The target is a toxin from Microbacterium album.

Target sequence: MMAIEWRSSAFKHYPQEDAEHAIRHRKFVLEHFDIDIEDGKPFDLFIGPARDGRMLEVFINRSAPPVAKVFHVLHLKDKTKRRAREIIEQRKGQTP

Starting antibody Fv, with heavy (HC) and light (LC) chains each numbered sequentially: VH: QVQLVQSGAEVKKPGSSVKVSCKASGYTLDDYFTNWVRQAPGQGLEWMGRVFPLFGFTDYAEKFKKRVTITADKSTSTAYMELSSLRSEDTAVYYCARNAESQPGFDYWGQGTLVTVSS VL: EIVLTQSPDFQSVTPKEKVTITCSANSAVYSIYWYQQKPDQSPKLWVHGTSTLESGVPSRFSGSGSGTDFTLTINSLEAEDAATYYCHHTSVYPSTFGGGTKVEIK

Predicted starting complex, target first:
């Protein structure tokens, strides 16, 4: 059971309702996607649709349960897609 | 320029399967949803399913879920739709259509592939 | 699954007159996409996000609506507008199309 905290900058581009929709209907989660420079903690990548079907990237820091901190909500960018593919391929090559 | 070119018309017997190809050019297939939509003669459009190859997402309409498989091969830039256990009511034109992850409308469509199911 | 019901199924309209096509959903959808299809052609995306005309679509077309009720309007029908128009939603999967509205020149 996770309590969600929203950093105010998370809604620069999309309202909270779209971010909530994307999390609820997520199609993909990549754990430990990168490190949040603000606190040095890992965060997860969630990919899911906004209410109109647009795919969003959502960055969620879940390193301090029961709190999940959402600090980034944006359309799914090409840079994020490529980095996610790199990470997936690297983890496959490391799993015996 | 974006283009989707589909395989040619097919005549099939009931109970068999068909696999329609959709070759993409002018964009990277992995980065887009490829949707499959069919249209029976004189009828409307019917969404069947989609694939997003980069992450392996698929979604299928409940009506087709047990009989359809949608795949993509990035090395040939080609998406596929395979429909099994064919019936006469599967006679239709089958379209592939793409959408960007940031734009849900289907902006480019293939030319369509007529599949005729008859005994 | 969300069912989209278009009305009318068919209309024959005198040139320069107004055409109104409705699309009604059995549950609320966030937005509607419209497609134009001419005989023996693939559909073309015509209106996205309920009201935004695709590039190259004449300004006599407009889309509107919210919730369960959406409309495509042609303010002054031209001969090249004779086609079948489909509404489509992507709010939840599976996505669905309306049954279509065939528009002819009287």
């Amino acid at each position: 059971m996770m309590a969600i905290e929203w950093r105010s900058s998370a809604f620069k581009h999309y309202p909270q309702e779209d971010a909530e929709h994307a999390i609820r209907h997520r199609k993909f989660v990549l754990e430990h996607f990168d490190i949040d420079i603000e606190d040095g903690k890992p965060f997860d990548l969630f990919i899911g649709p906004a209410r109109d079907g647009r795919m969003l990237e959502v960055f969620i820091n879940r390193s301090a349960p029961p709190v999940a901190k959402v600090f980034h909500v944006l359309h799914l960018k090409d840079k994020t897609k490529r980095r996610a593919r790199e990470i997936i391929e690297q983890r496959k090559g490391q799993t015996p | 320029q974006v283009q989707l070119v589909q395989s040619g018309a097919e005549v099939k017997k009931p109970g068999s399967s068909v696999k329609v190809s959709c070759k993409a050019s002018g964009y990277t297939l992995d980065d887009y949803f490829t949707n499959w939509v069919r249209q029976a003669p004189g009828q409307g459009l019917e969404w069947m399913g989609r694939v997003f190859p980069l992450f392996g997402f698929t979604d299928y309409a409940e009506k087709f879920k047990k009989r359809v498989t949608i795949t993509a091969d990035k090395s040939t830039s080609t998406a596929y739709m395979e429909l099994s256990s064919l019936r006469s009511e599967d006679t239709a034109v089958y379209y592939c259509a793409r959408n960007a992850e940031s734009q849900p409308g289907f902006d480019y469509w293939g030319q369509g592939t007529l599949v005729t199911v008859s005994s | 699954e969300i069912v989209l019901t278009q009305s009318p199924d068919f209309q024959s309209v005198t040139p320069k007159e107004k055409v109104t096509i409705t699309c009604s959903a059995n549950s609320a959808v966030y937005s509607i996409y419209w497609y134009q299809q001419k005989p023996d052609q693939s559909p073309k995306l015509w209106v996205h996000g309920t009201s935004t005309l695709e590039s190259g679509v004449p300004s006599r077309f407009s889309g509107s609506g919210s919730g369960t009720d959406f409309t495509l309007t042609i303010n002054s029908l031209e001969a090249e507008d004779a086609a079948t128009y489909y509404c489509h939603h992507t709010s939840v999967y599976p996505s669905t199309f309306g049954g279509g509205t065939k528009v002819e020149i009287k």

All structures and binding changes here are computed predictions, not lab measurements.

## Trial 1: LC 92 and 93

In a word, the prediction for LC V92A+Y93D is "better" than the starting design. Neither CDR-L3 position touches the target steadily before or after, and the one new feature, HC R50 nearing target K27, pairs like charges. The contacts do not explain the gain. Both swaps enter the baseline, the best design so far.

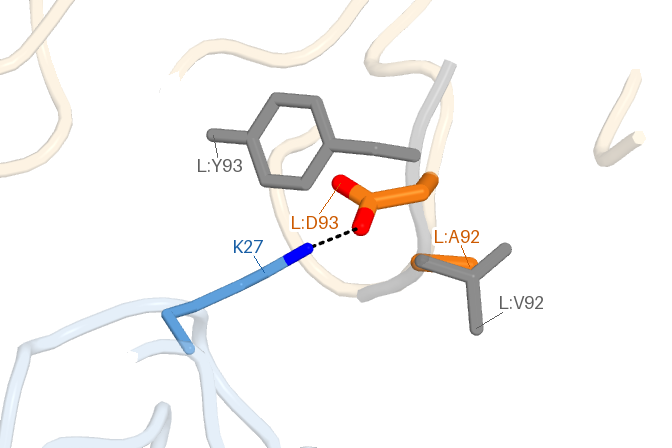
LC V92A+Y93D with target K27, showing old side chains in gray, new ones in orange and the target in blue. Here and below, any dashes link polar atoms that lie close in one sampled model; the text goes by what most predictions agree on, which may be fewer bonds.

## Trial 2: HC 101 and LC 93

The predicted effect of HC E101D+LC D93H on binding is favorable. In CDR-H3, the shorter acid still lies near the like charge of target D78, but forms a salt bridge to target K81 that the baseline lacks. That bridge may help, though LC 93 changes too, again without steady contact. Both swaps carry forward.

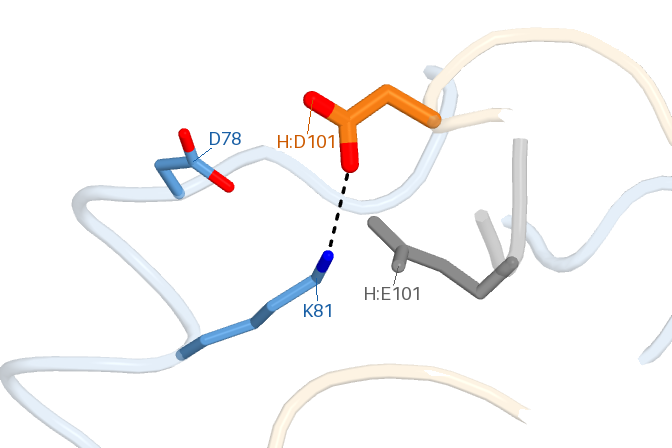
HC E101D with target D78 and K81, the old binder laid onto the new pose.

## Trial 3: HC 52 and LC 30

My expectation is that HC F52R+LC Y30F weakens binding greatly. In CDR-H2, arginine trades packing against target L76 for a positive charge beside target K81. HC D31 also loses its hold on target K81 and R85, although HC F57 and D101 gain contact with target M55. LC F30 packs against target R51 and D52 as tyrosine does, so I suspect the arginine more. The baseline stands.

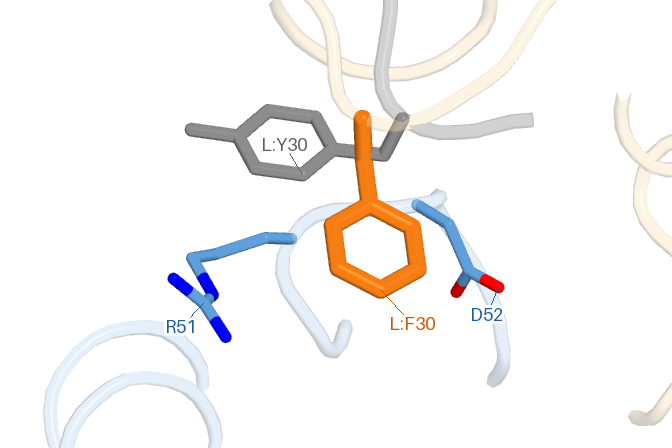
LC Y30F with target R51 and D52.

## Trial 4: HC 101 and LC 91

In the HC D101Q+LC S91Y variant, predicted recognition of the target is far poorer. Glutamine gives up the salt bridge to target K81, instead packing against target M55, L76 and K81 and bonding backbone to backbone with M55. The CDR-L3 tyrosine adds contacts with target H21 and R51. Meanwhile, HC D31 exchanges its earlier contacts for a salt bridge to target K81. The additions apparently cannot pay for this rearrangement, and neither swap stays.

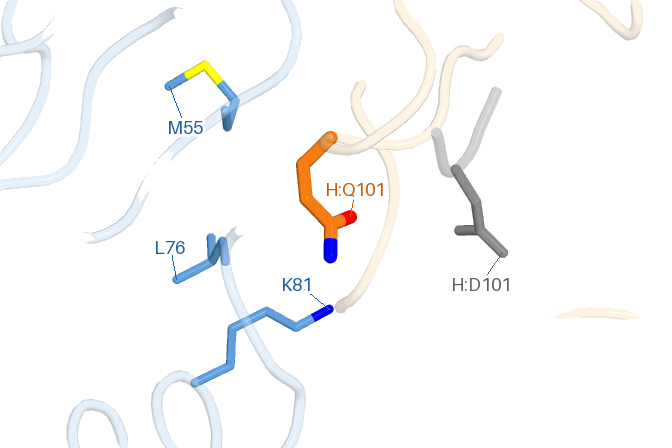
HC D101Q with target M55, L76 and K81, the old binder laid onto the new pose.

## Trial 5: HC 31 and LC 30

Summed up in a word, HC D31N+LC Y30F is predicted to be worse. The CDR-H1 asparagine keeps the backbone hydrogen bond and packing with target K81 but, being neutral, loses the salt bridge to target R85. LC F30 again preserves its packing. The missing charge is the likelier cause, though neither swap is tested alone. Both are dropped.

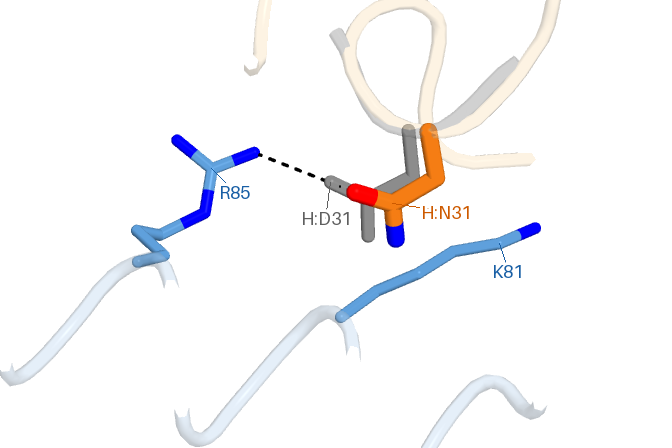
HC D31N with target K81 and R85.

## Trial 6: LC 90

The computed effect of LC T90V on binding is detrimental. In CDR-L3, threonine hydrogen-bonds to the backbone of target D52. Valine has a similar shape but no hydroxyl, and only grazes target D52 and G53. Losing the bond plausibly outweighs a new salt bridge from HC K74 to target E89 and packing of HC D101 against target L76. Threonine stays.

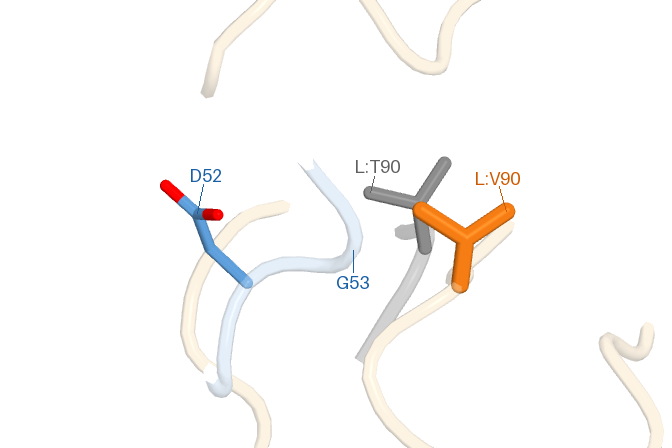
LC T90V with target D52 and G53.

## Trial 7: LC 90

My guess from the prediction is that LC T90Q weakens binding. Glutamine can donate hydrogen bonds, but this longer side chain does not reproduce the one to target D52. LC Y30 gains a hydrogen bond to target R51, apparently too little to compensate. Polarity alone seems insufficient, and the baseline holds.

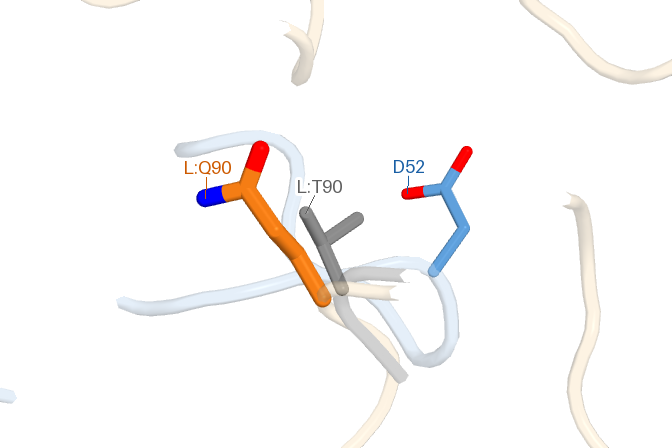
LC T90Q with target D52.

## Trial 8: LC 90

In the LC T90H variant, modelled recognition is essentially intact. Histidine also loses the bond to target D52, but other contacts shift: HC S102 moves its backbone hydrogen bond from target R54 to M55, HC Q103 packs against target R54, and HC F57 meets target M55. HC R50 also leaves target K27. These changes may offset the loss, but the swap is not adopted.

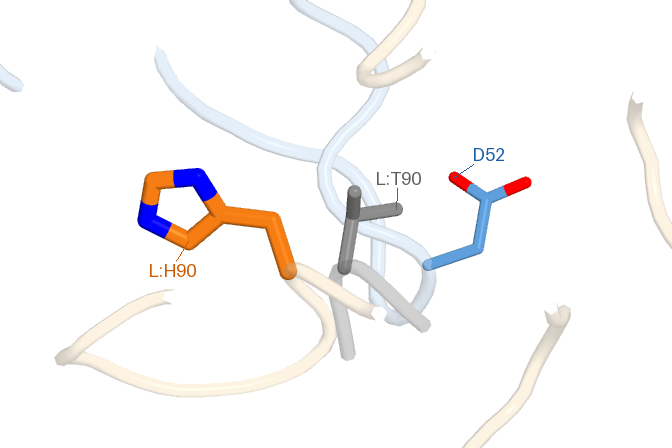
LC T90H with target D52.

## Trial 9: HC 102 and LC 91

The short verdict on HC S102T+LC S91K is a prediction of much worse binding. In CDR-H3, threonine retains the backbone hydrogen bond to target R54 but loses serine's packing against target H75. Lysine, like serine, only brushes target R51 and D52. A positive charge near that arginine could be unwelcome, but the contacts hardly explain so large a drop. Both swaps are discarded.

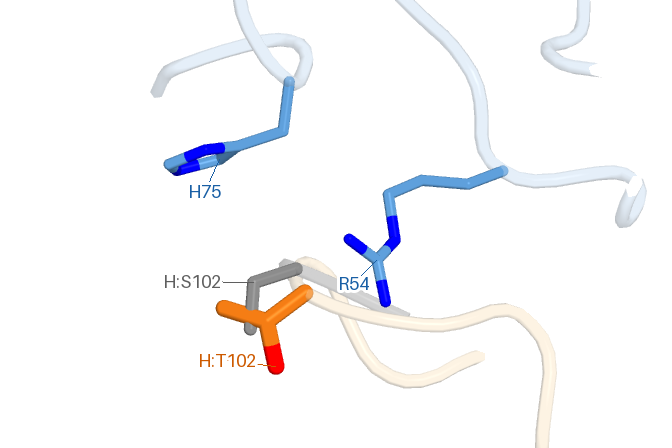
HC S102T with target R54 and H75.

## Trial 10: HC 32 and 102

The effect of HC Y32R+S102A on predicted binding is unfavorable. The CDR-H1 tyrosine barely reaches target D78 and K81, whereas arginine puts a like charge near K81. Alanine keeps the backbone bond to target R54 but loses target H75, and HC D31 comes near the acidic target D78. Repulsion, lost packing or both could be responsible. The baseline is unchanged.

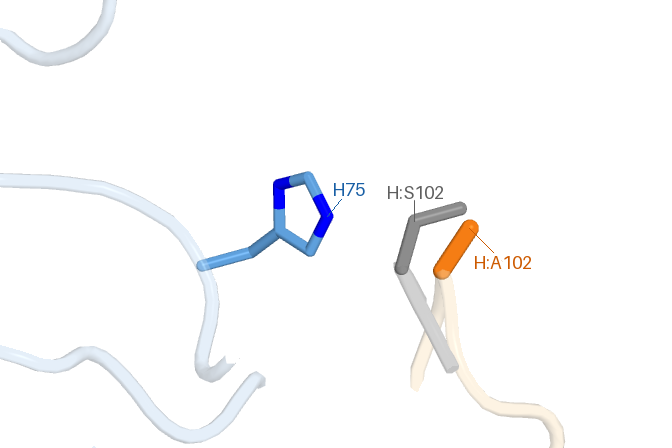
HC S102A with target H75.

## Trial 11: HC 31 and 101

I expect HC D31T+D101P to weaken binding sharply. The pair removes the acids that form salt bridges with target R85 and K81, and proline also restricts the CDR-H3 backbone. Either could matter, but the variant cannot be placed reliably on the target, so its contacts are unknown. Both aspartates stay.

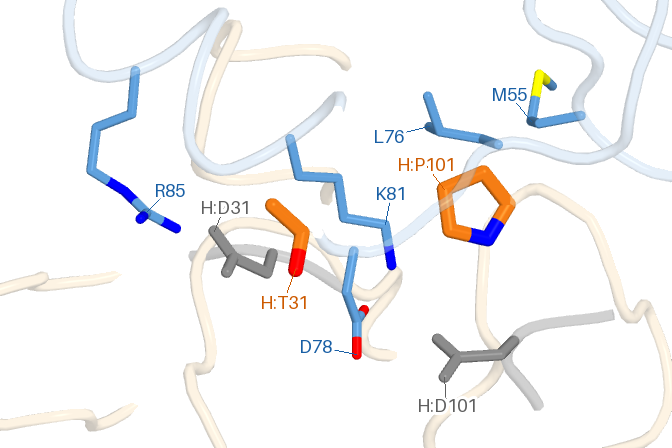
HC D31T+D101P laid onto the earlier design's pose, with target M55, L76, D78, K81 and R85.

## Trial 12: HC 57 and 102

With HC F57E+S102E, predicted recognition is poorer. In CDR-H2, E57 gains a salt bridge to target K27 but gives up the ring's packing against target F28 and I47. E102 keeps the backbone bond to target R54 and loses target H75, while HC F55 loses target I88. The new charge pair seems a poor exchange for that packing, and neither swap is kept.

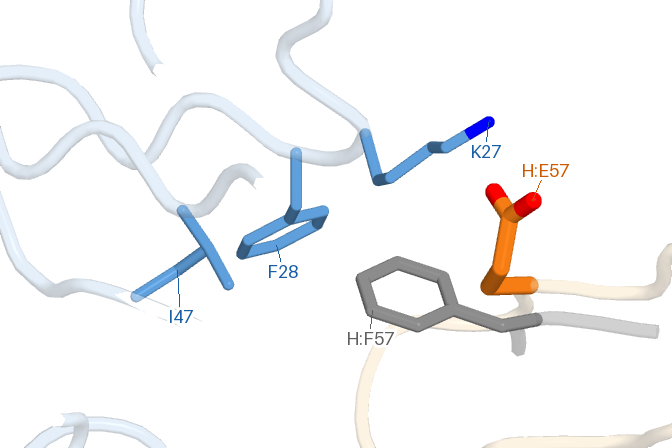
HC F57E with target K27, F28 and I47.

## Trial 13: HC 33

If I had to sum up the prediction for HC F33I in a word, it would be "better." Both CDR-H1 side chains pack against target M55, but the smaller isoleucine may let its neighbors settle differently. HC F55 gains target L76 and loses I88, HC F57 gains target M55 and loses F28, and HC R50 no longer sits near the like charge of target K27. The swap joins the baseline.

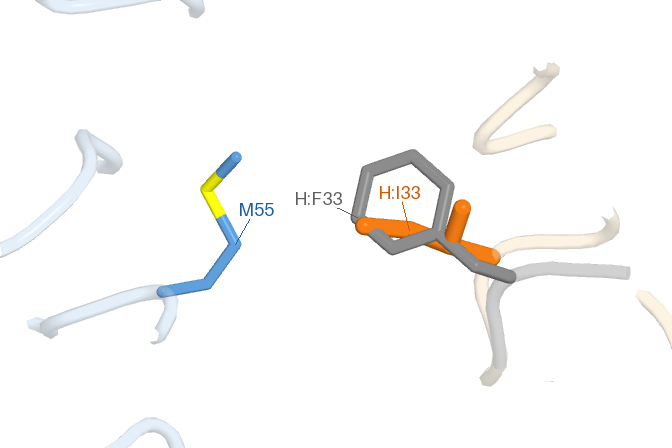
HC F33I with target M55.

## Trial 14: HC 57 and LC 91

The modelled effect of HC F57H+LC S91I on binding is strongly detrimental. The more polar histidine keeps contact with target K27 but loses target M55. Isoleucine only skims target R51 and D52, as serine does. Lost hydrophobic packing may contribute, as may bulk at LC 91, but the two cannot be separated. Neither carries forward.

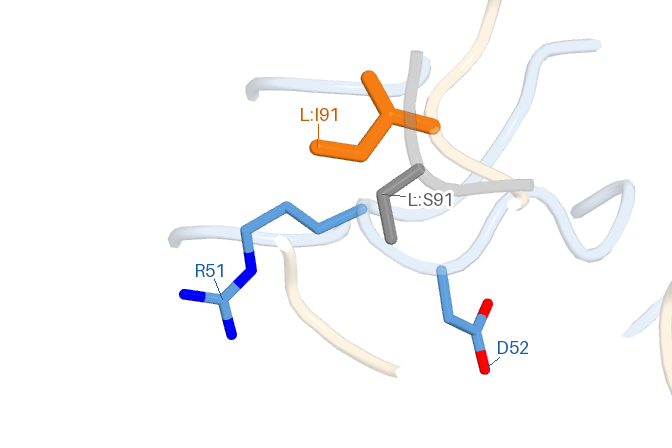
LC S91I with target R51 and D52.

## Trial 15: HC 55

My reading of the prediction is that HC F55A weakens binding. This CDR-H2 ring spans target F28, I47, L76 and A84, while alanine reaches only F28. HC F57 also loses target M55, and target K27 loses its salt bridge to HC D59 as HC R50 draws near again. The ring appears both to fill a hydrophobic patch and to support neighboring contacts, and it stays.

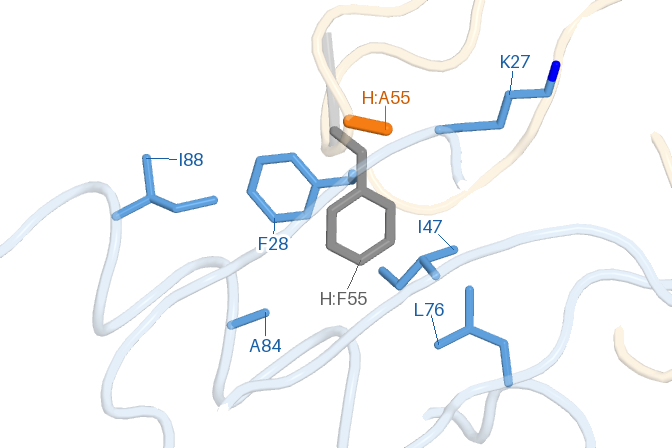
HC F55A with target K27, F28, I47, L76, A84 and I88.

## Trial 16: HC 33 and 102

In the HC I33K+S102I variant, computed recognition is much poorer. Lysine still packs against target M55. I102 keeps the backbone bond to target R54 and adds packing against target H75, which the current baseline lacks. The contacts do not explain the drop, though burying a charge beside methionine could be costly. Both swaps are set aside.

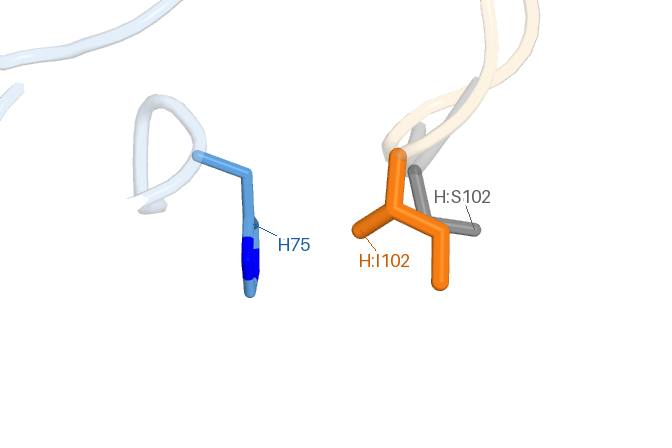
HC S102I with target H75.

## Trial 17: LC 91

In a word, LC S91G is predicted to be neutral. Serine only grazes target R51 and D52, and glycine is similarly marginal, also brushing target H21 and G53. The serine side chain seems to contribute little, and the baseline remains.

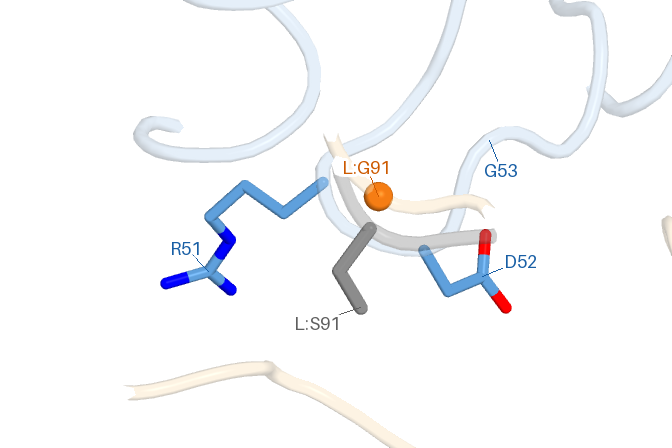
LC S91G with target R51, D52 and G53.

## What the predictions favor

The best design comes from trial 13 and carries HC F33I+E101D and LC V92A+Y93H. Its modelled interface is confident, and its predicted binding is far better than the start's.

Final sequence: VH: QVQLVQSGAEVKKPGSSVKVSCKASGYTLDDYITNWVRQAPGQGLEWMGRVFPLFGFTDYAEKFKKRVTITADKSTSTAYMELSSLRSEDTAVYYCARNADSQPGFDYWGQGTLVTVSS VL: EIVLTQSPDFQSVTPKEKVTITCSANSAVYSIYWYQQKPDQSPKLWVHGTSTLESGVPSRFSGSGSGTDFTLTINSLEAEDAATYYCHHTSAHPSTFGGGTKVEIK

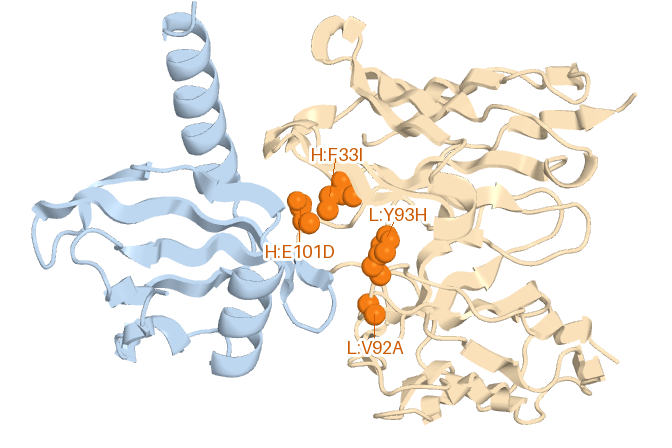
The final complex, with the target in pale blue, the binder in pale orange and side chains that differ from the start as orange spheres.

The predictions favor hydrophobic side chains against target F28, I47, M55, L76 and A84. Keep the ring at HC F55, and prefer isoleucine to phenylalanine at HC 33, as single swaps support both choices. Paired swaps also point to keeping HC F52 and F57.

Around the target's basic residues, the predictions favor acids: HC D31 for target R85, HC D59 for target K27, and probably HC D101, although its bridge to target K81 is absent from the final model. Avoid adding positive charge at HC 32, 33 or 52, bearing in mind that each was tried alongside another swap.

At the target loop around D52, the predictions favor keeping HC P104 and LC Y30 for packing and LC T90 for its hydrogen bond, with histidine tolerated there but not valine or glutamine. Serine is the safest choice at HC 102, whose backbone bonds to target R54. Keep LC 91 small: glycine is tolerated, while every variant with a larger residue there, always paired with another swap, is predicted to bind far worse.